Client: The target is an NADPH-dependent FMN reductase-like domain-containing protein from Pseudomonadota.

Target sequence: MAKLLVFSGSTRANSLNAKLAAAAAAIAQQQGADVTLINLADYPASIYNGDDETANGIPESIRQLKKIMAAHDGFIISSPEYNGHIPPLLSNTFSWASRAENDETGMVAYTGKKAAIMGASPGRLGGIRMLPRLRDTLAELGITVVPGFVTLPMATSAFADDGALTNEAAATSTHSLVQRLIASCNA

Starting minibinder, 67 residues: SSEIEEMKEEIRLGEEYLKAYLKEVEQDFKDGKISEKTYKLKLKYAKEFKKMIEEAKEELEEAEKSQ

Backbone model:
Amino acid sequence: MAKLLVFSGSTRANSLNAKLAAAAAAIAQQQGADVTLINLADYPASIYNGDDETANGIPESIRQLKKIMAAHDGFIISSPEYNGHIPPLLSNTFSWASRAENDETGMVAYTGKKAAIMGASPGRLGGIRMLPRLRDTLAELGITVVPGFVTLPMATSAFADDGALTNEAAATSTHSLVQRLIASCNA
Amino acid sequence: SSEIEEMKEEIRLGEEYLKAYLKEVEQDFKDGKISEKTYKLKLKYAKEFKKMIEEAKEELEEAEKSQ
């Protein structure tokens, strides 16, 4: 049974990408995955600075996040696009989570993991520029990103009151992406 | 301008995504991995996405005329 960790690259209230992440988590659970949905706001960290690491070590919140990531087979990440790129939240989180401590490499959270990536935006192309940059970031960390991704344009009205995707075609594409992730985790 | 280059990149990536998406949809249907109903829904999604690309191209043309 694939263990999947799901999160958004946004912690904003009413985040479109938090909604898309939650919808993908529900779909993964329906497909038989062991799903953990987290909010990165529960794992706060200052902007990474090597002097802070030297003085204080890795924040406890990041140590907890690394443990959770290491315990899962794969990730589903739904992220907004900021200035054509991934959010500062993701970049900072991944920077901290890559730091080694004691006898454990910093890459324990990443090596051998699989990921499915997606994005939602109120704009017409769904944050399309962010996705290849997230893919490249994850690949550098040693994560295998499964083929394809889902981009959800015009996302302000894309979710029902219960959180389900209202567009059947988008829901089907999300289902297919999650199915590929689970298959990759089981291979 | 940097705005124009960003618009061009967005359109290029959108077209690459649509091309890969359609290739996968056709292969999955040929392989029996998706039903005819699902195939038609995925083609409808592709058509909606193509419309968004065409609108982005119109915006690029207008921006280039203003340059």

Where does the binder sit?

Consultant: Its first two helices cover a site running from the target's R124 loop and R129–R133 helix, across the F149–M154 stretch, to the E168–R180 helix. All structures and binding effects here are computed, not measured. Each step is compared with the baseline, the best design so far.

Client: What does M52Y/A56S do? Both original residues, on binder helix 2, lie against target R124.

Consultant: Predicted affinity is much higher, and this becomes the baseline. Y52 keeps the R124 contact and reaches target P153 and M154, while S56 hydrogen-bonds to R124. Binder F49 also gains contact with P153. The broad ring and the new hydroxyl at 56 may both help, but their effects aren't separated.

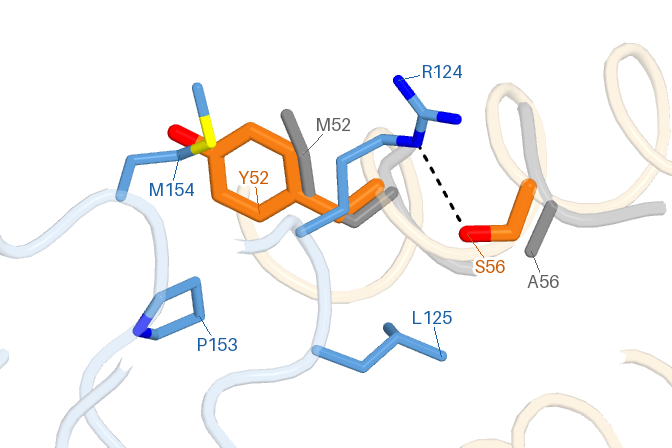
M52Y/A56S, with old side chains in gray, new ones in orange, and target R124, L125, P153 and M154 in blue. Each close-up shows one of several predicted models, with close polar atoms joined by dashes; only those that persist from model to model count as bonds in the text.

Client: And L13Y, on helix 1? The leucine touches target I128 and R129.

Consultant: This gives higher predicted affinity and is carried forward. Y13 keeps those neighbors, adds target P132 and hydrogen-bonds to R133, probably because the ring spans more of that helix. Elsewhere, binder Y17 gains a hydrogen bond to the target's T151 backbone, and binder D28 a salt bridge to R180.

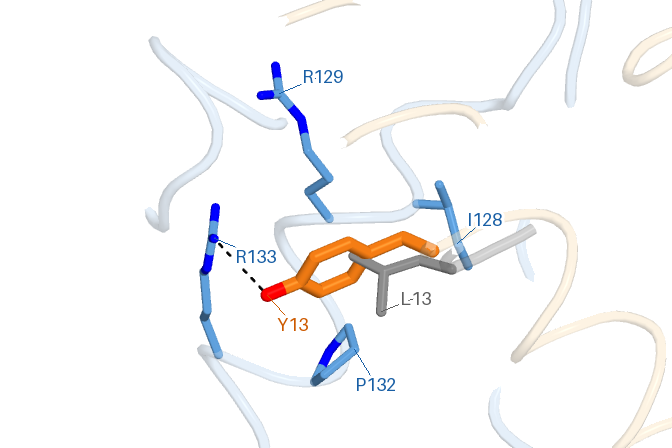
L13Y beside target I128, R129, P132 and R133.

Client: What about Y45W/E55Q on helix 2? Y45 hydrogen-bonds to the target's T151 backbone and touches A169, while E55 rests against target R124.

Consultant: Predicted affinity is far lower, so the baseline stands. The variant can't be placed reliably on the target, leaving its contacts unknown. Tryptophan is bulkier and lacks tyrosine's hydroxyl, a plausible cause, though removing a negative charge near R124 could also matter.

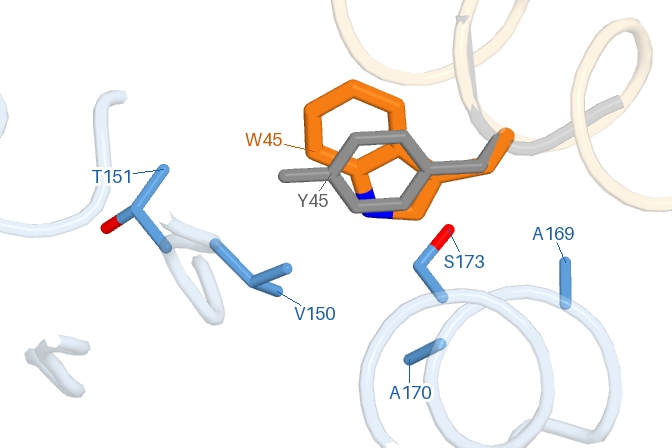
Y45W overlaid on the baseline pose, near target V150, T151, A169 and A170.

Client: How does Y13D/F49M fare? Y13 spans target I128, R129, P132 and R133, and F49, on helix 2, meets target L125, T151 and P153.

Consultant: The pair is dropped, with much lower predicted affinity and no dependable bound structure. Each substitution removes a ring, so lost packing at either position could be responsible.

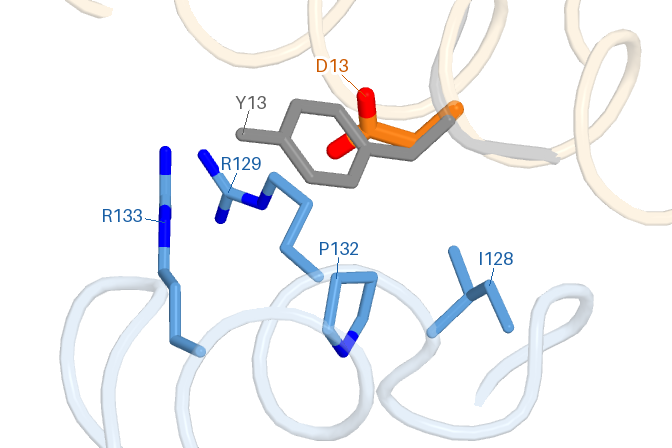
Y13D superimposed on the baseline pose, with target I128, R129, P132 and R133.

Client: And T38M? That helix 2 threonine sits against target T172.

Consultant: Predicted affinity is much lower, and T38 stays. Methionine still touches T172, but binder E6 loses its salt bridge to target R129, Y17 its hydrogen bond to T151, and L41 its contact with A169. The longer side chain may shift how the binder sits, since the local contact alone doesn't explain the drop.

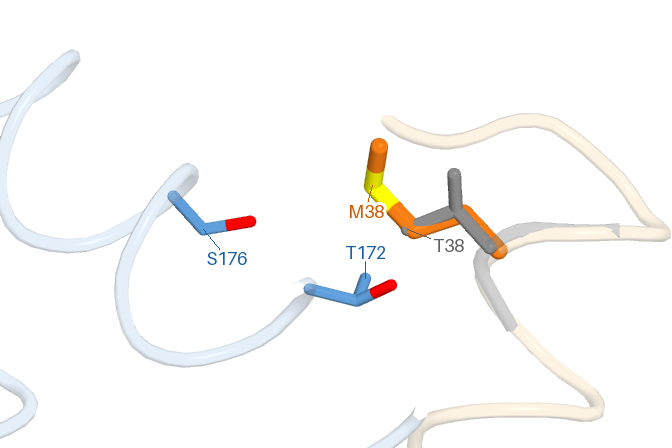
T38M next to target T172 and S176.

Client: What happens with F49W, where phenylalanine contacts target L125, T151 and P153?

Consultant: It leaves predicted affinity far lower, so F49 is retained. No trustworthy placement emerges. Being aromatic apparently isn't enough here, and the space may be too tight for tryptophan's fused rings.

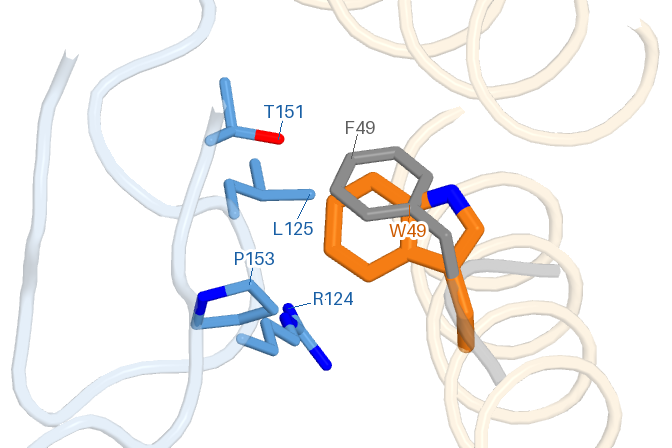
F49W among target R124, L125, T151 and P153.

Client: On helix 1, Y17 lies against target I128, F149 and T151 and hydrogen-bonds to the T151 backbone. What does Y17V do?

Consultant: With valine, predicted affinity is much lower, and the baseline is unchanged. The binding geometry is uncertain, but a short, branched side chain presumably can't reach the target strand, and it has no hydroxyl to offer the backbone.

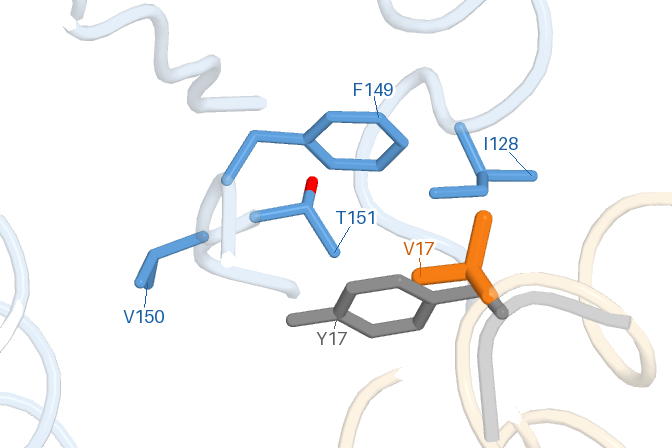
Y17V laid over the baseline pose, facing target I128, F149, V150 and T151.

Client: How about E10W/I11W on the same helix? E10 touches target L125 and sits near the like-charged E81, while I11 only grazes L125.

Consultant: Predicted affinity ends up far lower, and neither is kept. The model settles on no reliable arrangement. Any relief of charge repulsion may be outweighed by the bulk of adjacent tryptophans, though neither can be blamed individually.

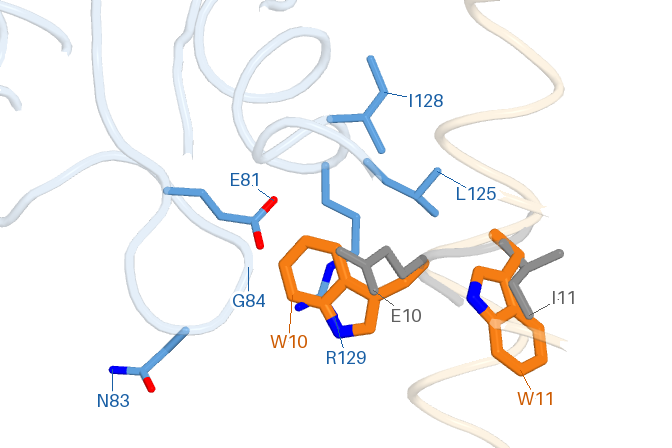
E10W/I11W overlaid on the baseline pose, near target E81, L125, I128 and R129.

Client: And Y52K/E59W on helix 2? Y52 covers target R124, P153 and M154, and E59 forms a salt bridge with R124.

Consultant: This step has much lower predicted affinity and is set aside. Its contacts can't be assigned with confidence. Adding a positive charge beside R124 while removing an acidic partner is likely unfavorable, as is giving up the ring at 52.

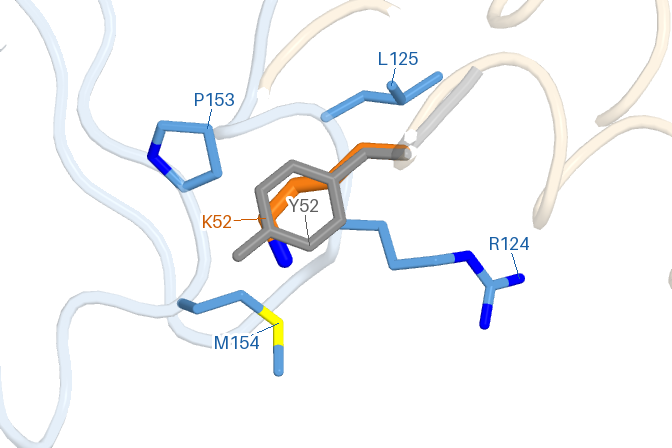
Y52K placed on the baseline pose, with target R124, L125, P153 and M154.

Client: What of E9W/E55Y? E9, on helix 1, forms salt bridges with target R129 and R133, and E55 touches target R124.

Consultant: Both glutamates stay, because predicted affinity is far lower. There is no convincing bound model. Aromatic rings can stack on arginines, but here they may not make up for the lost charge attraction.

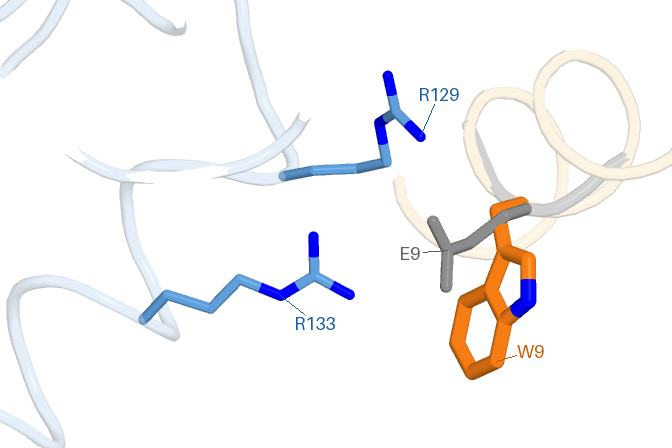
E9W superimposed on the baseline pose, beside target R129 and R133.

Client: D28, on helix 1, forms a salt bridge with target R180. What does D28L change?

Consultant: Predicted affinity is lower, so D28 remains. Leucine only brushes R180 and can't pair with its charge, which suggests that the salt bridge contributes.

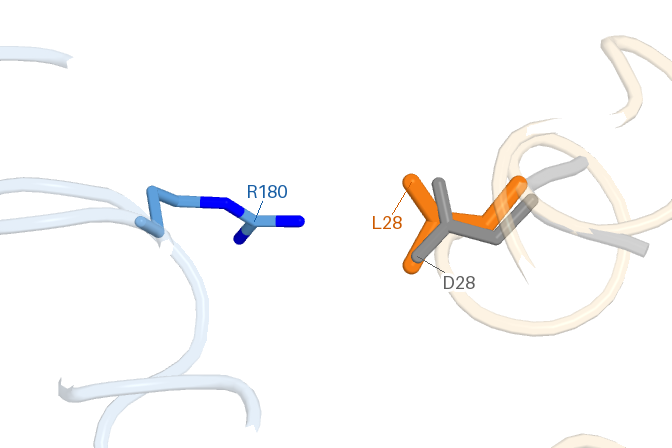
D28L beside target R180.

Client: And E24Q/L41M? E24, on helix 1, also pairs with target R180, while L41, on helix 2, contacts target E168, A169 and T172.

Consultant: Together they give higher predicted affinity and form the new baseline. Q24 lies against target P147 and R180, and M41 keeps leucine's neighbors. Binder K44 now touches target A169, while binder K42 trades its hydrogen bond to S176 for simple contact and sits near the like-charged R180. Binder Y13 loses I128, and Y17 loses its bond to T151. A better fit is possible, but these mixed changes don't clearly explain the gain or single out either substitution.

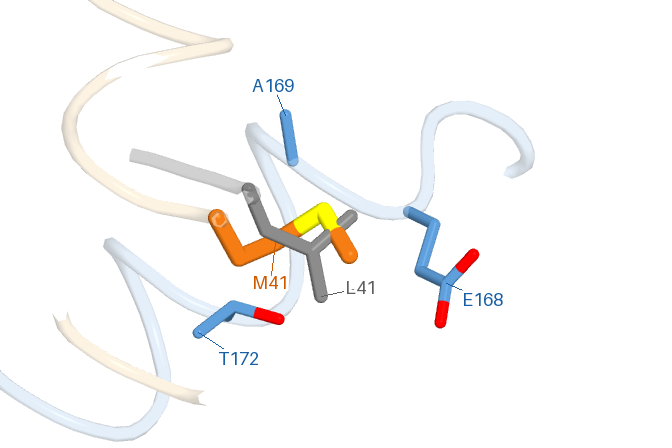
L41M against target E168, A169 and T172.

Client: What about E9I/Y13Q? E9 pairs with target R129 and R133, and Y13 touches R129 and P132 and hydrogen-bonds to R133.

Consultant: Predicted affinity is much lower, and the baseline holds. The binder's position is unresolved. Losing both the acid and the ring probably weakens its hold on this target helix.

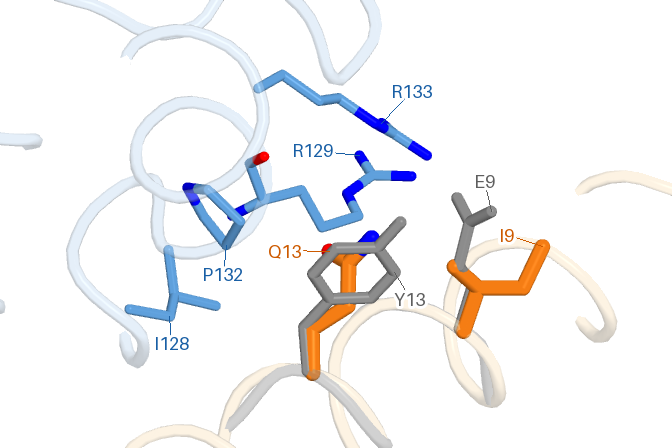
E9I/Y13Q laid over the baseline pose, with target I128, R129, P132 and R133.

Client: And Y13L alone, restoring leucine where tyrosine meets target R129, P132 and R133?

Consultant: The reversal gives lower predicted affinity, so Y13 stays. Leucine touches target I128 and R129 but misses P132 and R133. Among other shifts, binder Q24 loses its contacts with P147 and R180. As in the earlier comparison, tyrosine's reach seems useful.

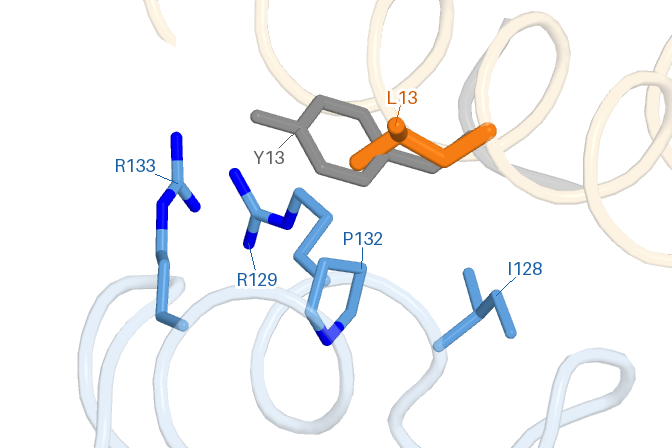
Y13L near target I128, R129, P132 and R133.

Client: How does Y13F/K44T compare? Y13 has those same contacts, including the hydrogen bond to R133, and K44, on helix 2, touches target A169.

Consultant: Predicted affinity is about the same, and the baseline is kept. F13 lies against target R129, P132 and R133, T44 still touches A169, and binder S56 regains a hydrogen bond to R124. The ring at 13 may therefore matter more than its hydroxyl, although K44T could mask a difference.

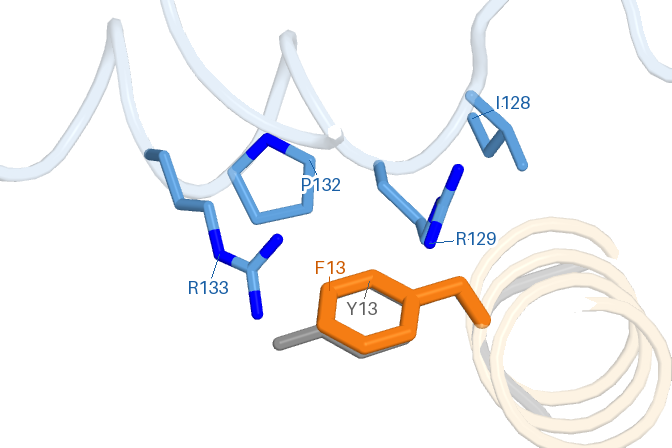
Y13F alongside target I128, R129, P132 and R133.

Client: Which design is best overall?

Consultant: The one carrying L13Y/E24Q/L41M/M52Y/A56S. Its predicted affinity is much higher than the starting design's, and its interface is modelled with confidence.

Final sequence: SSEIEEMKEEIRYGEEYLKAYLKQVEQDFKDGKISEKTYKMKLKYAKEFKKYIEESKEELEEAEKSQ

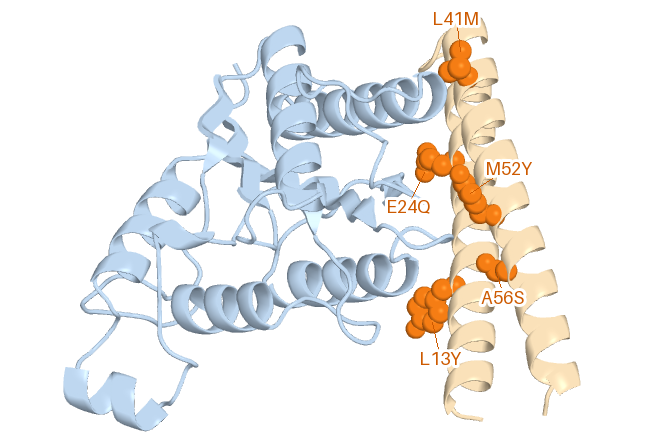
The final complex, with the target pale blue, the binder pale orange and side chains that differ from the start as orange spheres.

Client: So what does this target want from a binder?

Consultant: The predictions favor an aromatic center with acidic edges. On the binder, that means tyrosine or probably phenylalanine at 13, tyrosines at 17 and 45 to hydrogen-bond to the target strand's backbone, and phenylalanine at 49. Y52 with S56 suits the target's R124 region, and Q24 with M41 is likewise favored as a pair. Acids at binder positions 9, 28, 55 and 59 complement the target's arginines, though the evidence for 9, 55 and 59, as for Y45, comes only from combined substitutions.

The predictions argue against replacing the central rings with smaller or charged side chains, or trading arginine-facing acids for hydrophobic ones. They also disfavor extra bulk in the form of methionine at 38 or tryptophan at 49, and every other tryptophan-bearing variant has much lower predicted affinity too.